# Side-chain swaps in a minibinder for ribosomal protein uS4

The target is the bacterial small ribosomal subunit protein uS4.

Target sequence: MEKKSFDKKNSGNRSTSEQPSTAKRGAKKTSNYGRQLEEKQKVKDMYGMRERQFKRFFGIAIKRREGAPGENLLSLLERRLDNTLYRLKLATTRVQARQNIVHGHVLVNGQKVYSPSFLVSVNDLVALDPKVLEKKLFLENVVDKRLNMGIKVPEWLELDKKERRGRILRLPVRADIQAPIEEHLIVELYSK

Starting binder: QLSDEIENMSPDQFVDVMEDIAEVLVFEGKMTKEEAKKLNLLEAYESGEGKKLFRKLPKILSQ

Co-folded model of the target and the binder:
Amino acid sequence: MEKKSFDKKNSGNRSTSEQPSTAKRGAKKTSNYGRQLEEKQKVKDMYGMRERQFKRFFGIAIKRREGAPGENLLSLLERRLDNTLYRLKLATTRVQARQNIVHGHVLVNGQKVYSPSFLVSVNDLVALDPKVLEKKLFLENVVDKRLNMGIKVPEWLELDKKERRGRILRLPVRADIQAPIEEHLIVELYSK
Amino acid sequence: QLSDEIENMSPDQFVDVMEDIAEVLVFEGKMTKEEAKKLNLLEAYESGEGKKLFRKLPKILSQ
Repeated sequence: MEKKSFDKKNSGNRSTSEQPSTAKRGAKKTSNYGRQLEEKQKVKDMYGMRERQFKRFFGIAIKRREGAPGENLLSLLERRLDNTLYRLKLATTRVQARQNIVHGHVLVNGQKVYSPSFLVSVNDLVALDPKVLEKKLFLENVVDKRLNMGIKVPEWLELDKKERRGRILRLPVRADIQAPIEEHLIVELYSK
Repeated sequence: QLSDEIENMSPDQFVDVMEDIAEVLVFEGKMTKEEAKKLNLLEAYESGEGKKLFRKLPKILSQ
């Protein structure tokens, strides 16, 4: 009978240890699990992160005693220097921000910072190196185009357009992150 | 000043930062994907060679 040959194929080393209870729990978890994975990948793609890096920030987020873990995670990711440059409009993409940081073109409080994952703090001053800024602005016309767009920076940041310098006014909260993210799905994914 | 940034890195932070830097180098054609995959960044951190590499980055990136 067809079912017995499928049972042998399905029930090899799996029927006792995996299939009955895992399938029931897995069916619910797989349906919800697919959504959880999709949401994680969405956030990773948004911030341009690899799994190891994402897990590290998640680990930091769940150790905080206050706030929802998913909101804490998004706040940490928003605080990354590469993202902060992008939000300040001092870079056109997060990839460009990472390139500028790695090449030593970005200053935090007057000191070069080479780590795209550097977490900004309240009152930090983030700027492009003046020497690099002069060359890039003249050749690329990047800042003038962004200024003409009239897009404002997020409320947790302040941009001095003349100096091409940003200040961190406060740490970002979930409301500052205007993406349709169901961050609780990510917390559920890692809670196993 | 560059060494100041690395002084407080955990091993996982160091790996993350160096992987970000390697991605930029690959994008710019200064390193192949195969060379980036062969980096043993945790061993470099533990041996102290990672600090030497991190201090050389400005010269490497300006090539």

All structures and binding effects here are model predictions, and experiments might show something different.

## The two ends of the binder

What does L61M do in the binder's fifth helix, where Leu61 rests against the target's Val102 and His103?

Prediction: The swap is tolerated, with no clear gain, so the starting design remains the parent sequence. Met61 touches the same residues, suggesting that either flexible methionine or branched leucine can cover this patch.

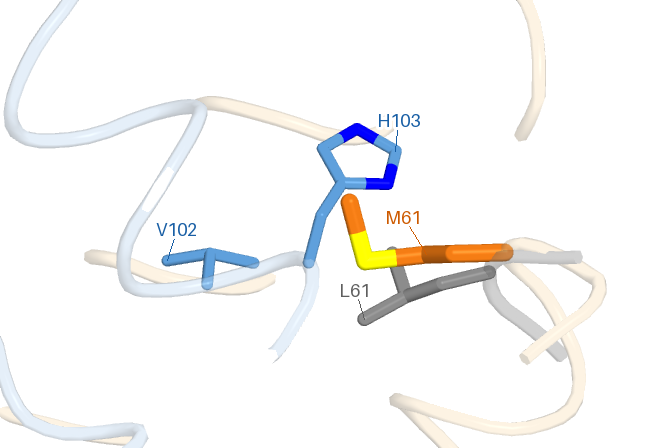
L61M beside target Val102 and His103, with the old side chain in gray, the new one in orange and target residues in blue. In every panel, a dashed line is a polar contact in that particular model; the text counts only contacts that most of the models share.

How does E5P fare in the first helix? The binder's Glu5 lies against the target's Val113 and Tyr114, and hydrogen-bonds to Ser115 and the backbone of Tyr114 and Ser115.

Prediction: Binding is essentially unchanged, and the parent stays. Pro5 makes no lasting contact, and the binder's Leu2 also leaves Tyr114. Those hydrogen bonds seem dispensable, perhaps because water can replace them at an exposed edge.

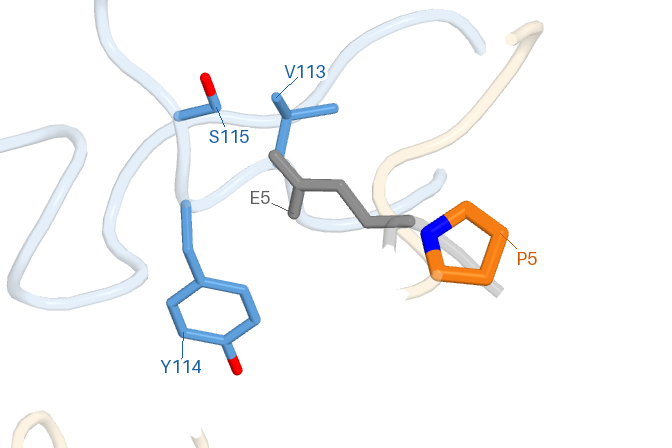
E5P with target Val113, Tyr114 and Ser115.

## The second helix and the target's arginines

What happens when E19Q+D20N turns neighboring acids into amides? Both binder residues form salt bridges with the target's Arg50, while Asp20 also hydrogen-bonds to Gln53 and touches Pro116.

Prediction: The mutant scores far below the parent and is dropped. The model cannot place it reliably on the target. Amides keep roughly the same shape without the charge, so lost attraction to this arginine-rich surface is a likely cause, though the effects of the two swaps cannot be separated.

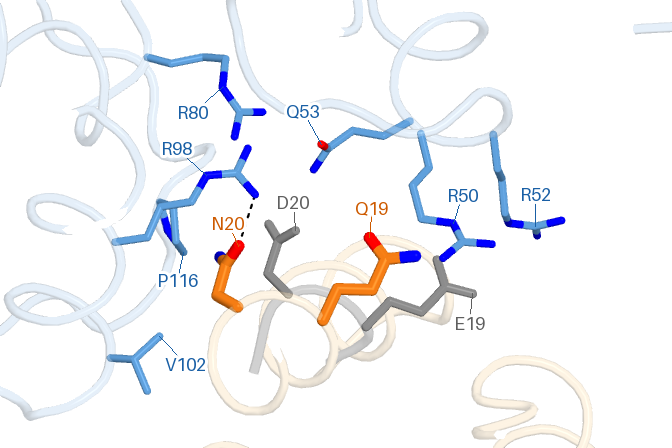
E19Q+D20N with the surrounding target residues, including Arg50, Arg52, Gln53 and Pro116.

And D12S, further back along the same helix, where the binder's Asp12 only grazes the target's Arg56?

Prediction: Affinity holds about level, and the parent is retained. Ser12 brushes Arg52 and Arg56. Elsewhere, the binder's Glu19 gains a salt bridge to Arg52 and its Asp16 loses a backbone hydrogen bond with Arg50. A charge this peripheral probably contributes little.

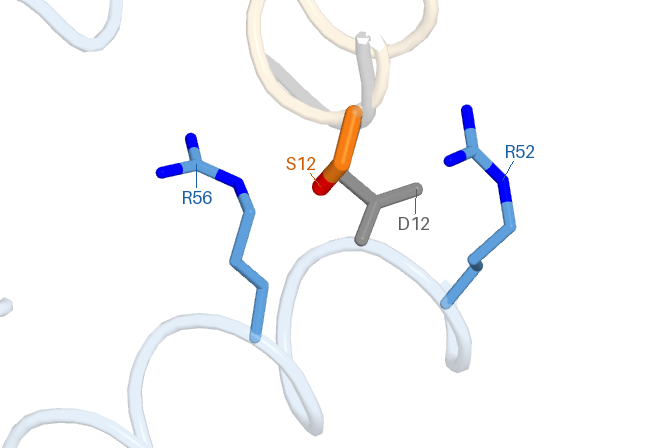
D12S near target Arg52 and Arg56.

What about E5L+I21Q? It replaces the binder's Glu5, which hydrogen-bonds to the target's Tyr114–Ser115 loop, and Ile21, which sits against target Val102 from the second helix.

Prediction: The pair destabilizes the complex and is discarded. Leu5 has no consistent contact, Gln21 still meets Val102, and the backbone hydrogen bond between binder Asp16 and target Arg50 disappears. Since E5P was tolerated, suspicion falls on putting a polar amide against a nonpolar valine, but I21Q is never tested alone.

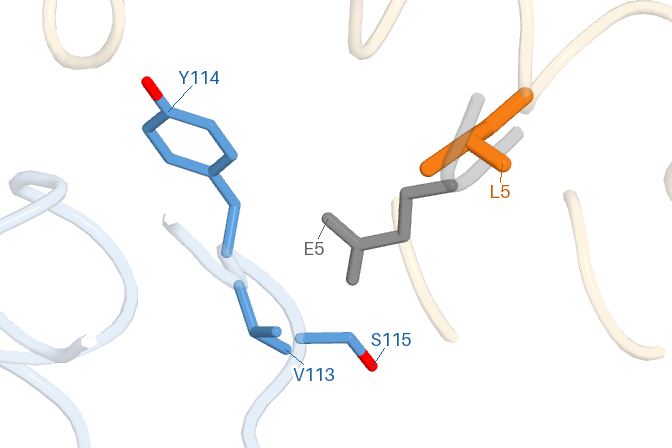
E5L, one swap of the pair, with target Val113, Tyr114 and Ser115.

How does the complex respond to E19W, which puts a large aromatic ring where the binder's Glu19 pairs with the target's Arg50?

Prediction: Affinity decreases, so the parent stands. With no trustworthy bound structure, new contacts cannot be read. Both mutants that remove this charge fare poorly, which fits a preference for an acid here, although tryptophan's bulk may also matter.

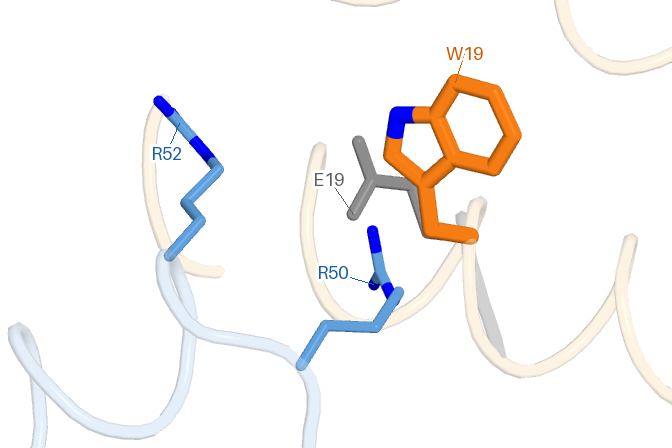
E19W beside target Arg50 and Arg52.

What does D16F do one helical turn away? The binder's Asp16 forms a salt bridge with the target's Arg56, lies against Gln53 and Arg56, and shares a backbone hydrogen bond with Arg50.

Prediction: The swap impairs binding and is not kept. Again the binder's position is uncertain. Phenylalanine can neither balance an arginine's charge nor accept conventional hydrogen bonds, so it is probably a poor match for this polar site.

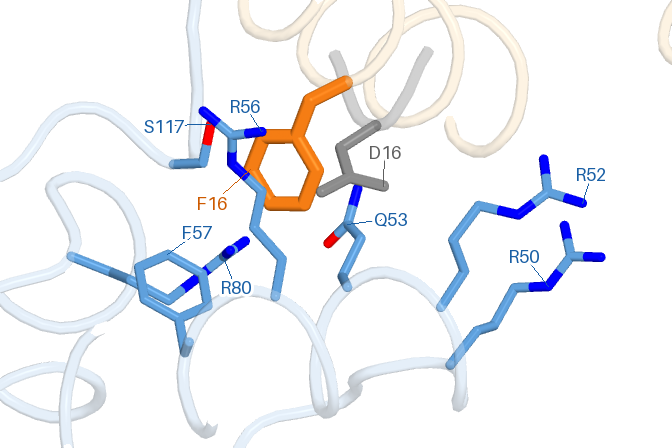
D16F among target residues including Arg50, Arg52, Gln53 and Arg56.

## Around the Tyr114 loop and the Gln99 helix

What comes of V17M, which lengthens a second-helix side chain resting on the target's Ser115?

Prediction: Binding improves, and this mutant becomes the parent sequence. Met17 reaches Tyr114 as well as Ser115, and the binder's Phe54 now meets Tyr114 too. Binder Asp12 settles against target Arg56 and Glu19 pairs with Arg52, while Asp16 loses its backbone bond with Arg50. Those last two shifts also appeared in the neutral D12S, so better nonpolar packing around the tyrosine is the likelier explanation.

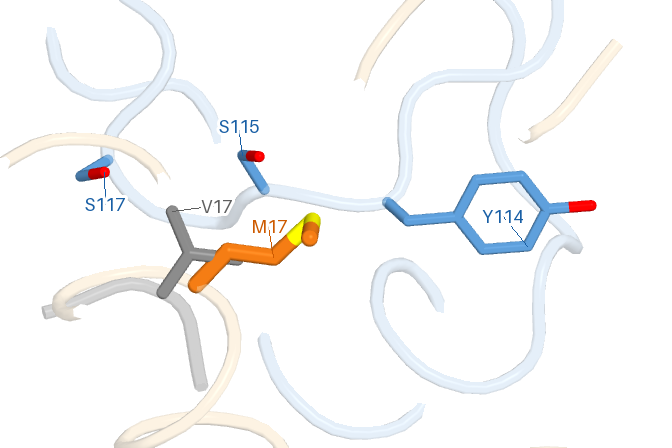
V17M with target Tyr114, Ser115 and Ser117.

Does Q1D matter at the binder's N-terminus, where Gln1 lightly brushes the target's Lys112 and Tyr114?

Prediction: It scores about level with the parent, which stays in place. Asp1 finds no steady partner despite the nearby lysine, possibly because the chain end is mobile. A salt bridge appears between binder Asp20 and target Arg80, without evident benefit.

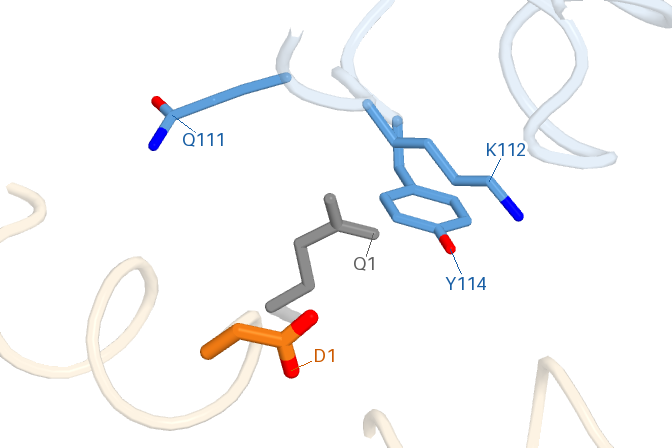
Q1D near target Gln111, Lys112 and Tyr114.

How does V15E+F27Q play out along the second helix? The binder's Val15 leans on the target's Arg52, and Phe27 covers Val95 and Gln99.

Prediction: The combination is tolerated but does not displace the parent. Glu15 forms a salt bridge with Arg52, whereas Gln27 hardly reaches Gln99. The binder's Glu19 gains a hydrogen bond to Gln53 and Asp20 pairs with Arg80, but Glu28 loses its hydrogen bond to Gln99. Gains and losses may cancel, or neither swap may matter much.

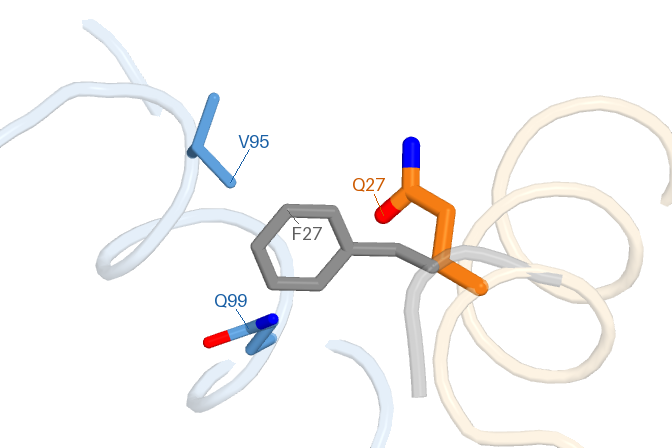
F27Q, one swap of the pair, with target Val95 and Gln99.

What is the effect of P58R in the fifth helix, where the binder's Pro58 has no regular contact with the target?

Prediction: Affinity increases sharply, and the mutant takes over as parent. Arg58 lies against the target's Tyr114 and hydrogen-bonds to the backbone of Val102. Its long side chain may help by spanning the gap. Removing proline, which lacks the backbone NH that a helix normally uses, may also steady the binder.

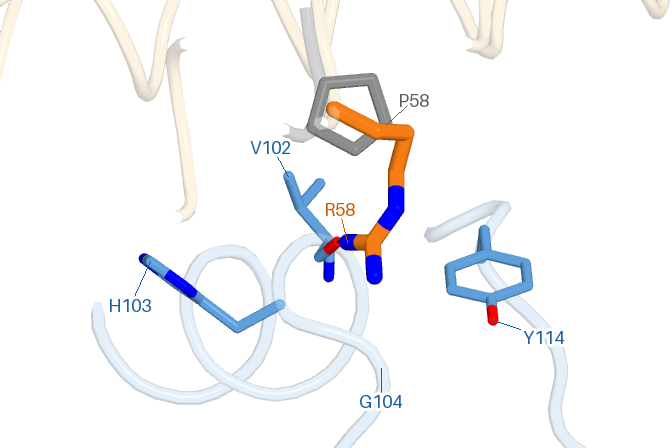
P58R with target Val102, His103, Gly104 and Tyr114.

What about Q1N, which shortens a binder residue that now just skims the target's Gln111?

Prediction: There is no appreciable change in binding, and the parent is kept. Asn1 holds no contact, and there was probably little to lose.

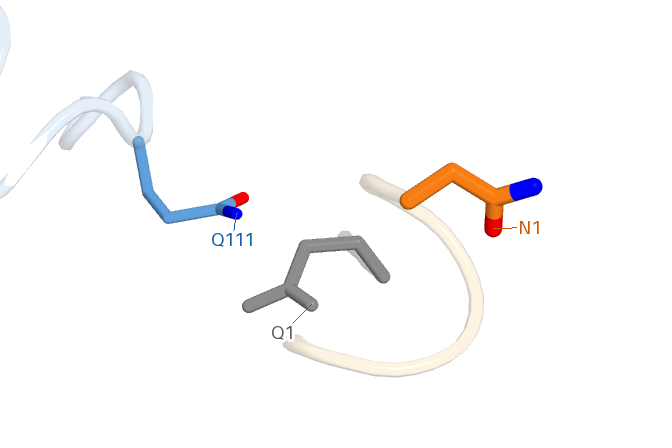
Q1N near target Gln111.

Does the nonpolar Q1L behave any differently in place of that same faint contact with Gln111?

Prediction: This swap is also neutral and is not carried forward. Leu1 does not settle on the target. With acidic, polar and nonpolar replacements all tolerated, position 1 appears to lie outside the working interface.

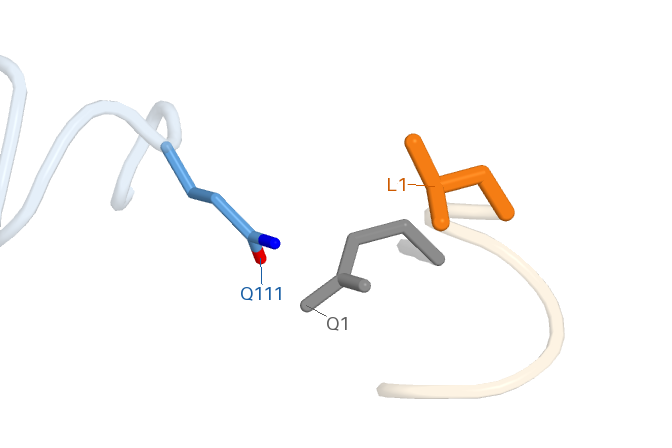
Q1L near target Gln111.

What does L2S+F27L do? In the binder's N-terminal loop, Leu2 touches the target's Tyr114, while Phe27 in the second helix rests on Gln99.

Prediction: The pair is advantageous and becomes the new parent sequence. Ser2 only brushes Lys112 and Tyr114, and Leu27 keeps the contact with Gln99. These contacts offer no clear explanation for the gain, and neither swap can be credited on its own.

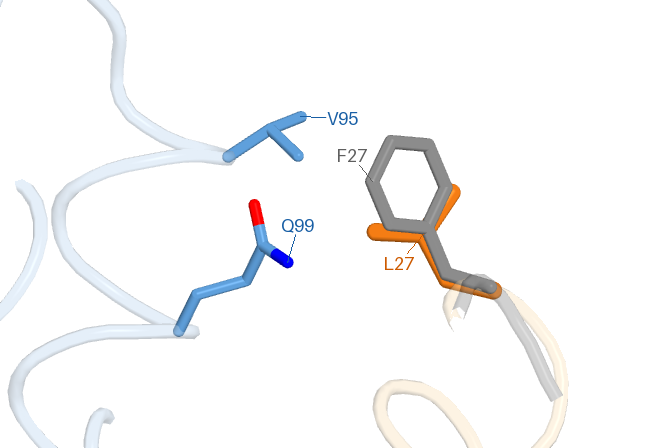
F27L, one swap of the pair, with target Val95 and Gln99.

## The Val102 patch and its neighbors

How does L61P fare where the binder's Leu61 covers the target's Val102 and His103?

Prediction: Binding is impaired, and the swap is rejected. Pro61 loses hold of the target, and a new salt bridge between binder Glu23 and target Arg50 does not compensate. Since methionine was tolerated here, the site probably needs a nonpolar side chain with some reach. Proline may also distort the end of the helix.

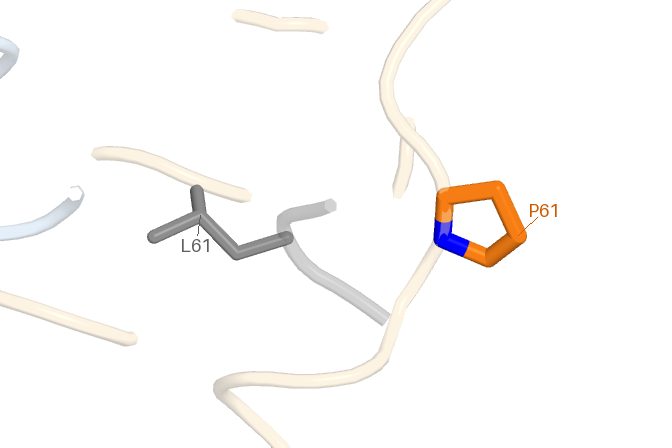
L61P with the old binder overlaid on the new pose, and no target residue near enough to draw.

What happens when R58A trims the binder's Arg58 to a methyl group? In the current parent, this arginine lies against the target's Tyr114 but no longer shows its hydrogen bond to Val102.

Prediction: Affinity is about the same, so Arg58 stays. Ala58 makes no sustained contact, and binder Glu23 pairs with target Arg50. This suggests that the large gain from P58R owed more to removing proline from the helix than to arginine's contacts, although the parent has changed in between.

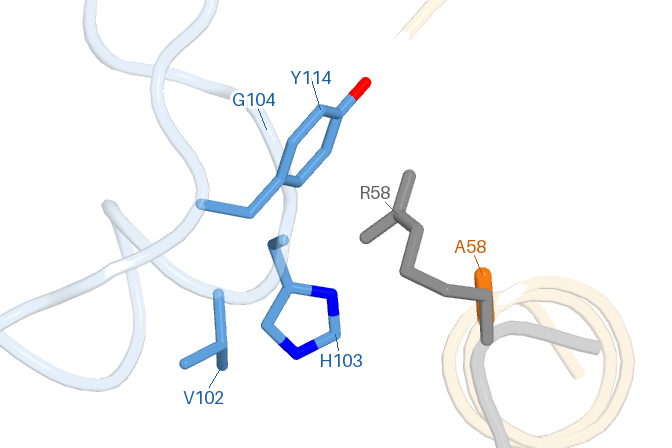
R58A with target Val102, His103, Gly104 and Tyr114.

What about aromatic rings at two separate sites, in D12W+R58Y? The binder's Asp12 touches the target's Arg56, and Arg58 touches Tyr114.

Prediction: The complex is strongly destabilized, and the parent is retained. Trp12 lies against Arg52 and Arg56, while Tyr58 meets Tyr114 and hydrogen-bonds to the backbone of His103. Binder Asp20 and Glu23 gain salt bridges to Arg50. However, binder Val15 leaves Arg52, and Asp16 loses its salt bridge to Arg52 and its backbone hydrogen bond with Gln53. Both positions accept small residues, so added bulk may be shifting the binder, though either swap could be responsible.

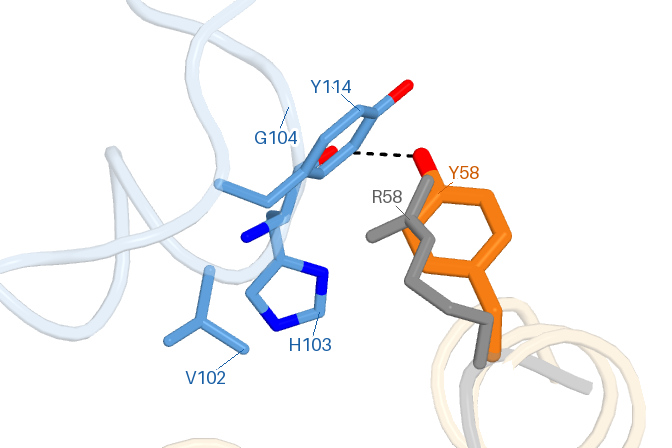
R58Y, one swap of the pair, with target Val102, His103, Gly104 and Tyr114.

What does one extra carbon do in V24L? From the second helix, the binder's Val24 fits against the target's Gln99 and Val102.

Prediction: The swap is severely damaging to binding and is not adopted. Leu24 keeps those partners and adds His103, while binder Glu5 gains a hydrogen bond to Ser115 and Glu23 pairs with Arg50. Yet the binder's Leu27 comes off Gln99, and Glu19 no longer lies against Arg52. The space probably fits valine closely, so that a longer side chain nudges the whole helix out of place.

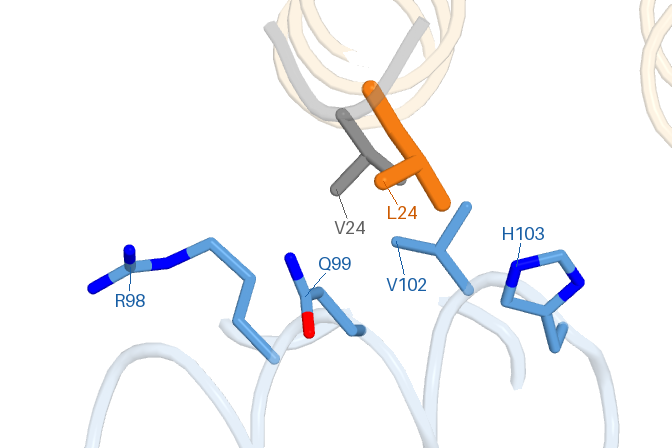
V24L with target Arg98, Gln99, Val102 and His103.

## What uS4 wants from a binder

The best design carries L2S+V17M+F27L+P58R. It has a confidently modelled interface and is predicted to bind far better than the starting design.

Final binder: QSSDEIENMSPDQFVDMMEDIAEVLVLEGKMTKEEAKKLNLLEAYESGEGKKLFRKLRKILSQ

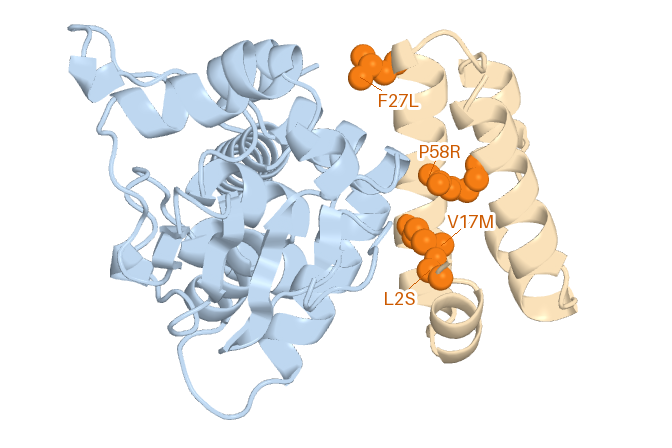
The final complex, with the target in pale blue, the binder in pale orange and the changed side chains as orange spheres.

The predictions favor a second helix that presents acids to the target's basic, polar surface. In the final model, binder Asp16 pairs with Arg52 and Arg56, Glu19 pairs with Arg52, and Asp20 hydrogen-bonds to Gln53. Further along, Glu28 hydrogen-bonds to Gln99 and His103, though it is never swapped.

They also favor well-fitted nonpolar side chains. Methionine at binder position 17 joins Phe54 against the target's Tyr114. The target's Val102 is best served by compact valine at 24, leucine or methionine at 61, and probably isoleucine at 21. At 58, arginine and alanine do about equally well, while the binder's N-terminal residue is free to vary.

The changes to avoid, according to the predictions, are aromatic rings at 16 or 19, neutralizing 19 and 20 together, enlarging 24, pairing bulky rings at 12 and 58, and proline at 58 or 61 in the fifth helix.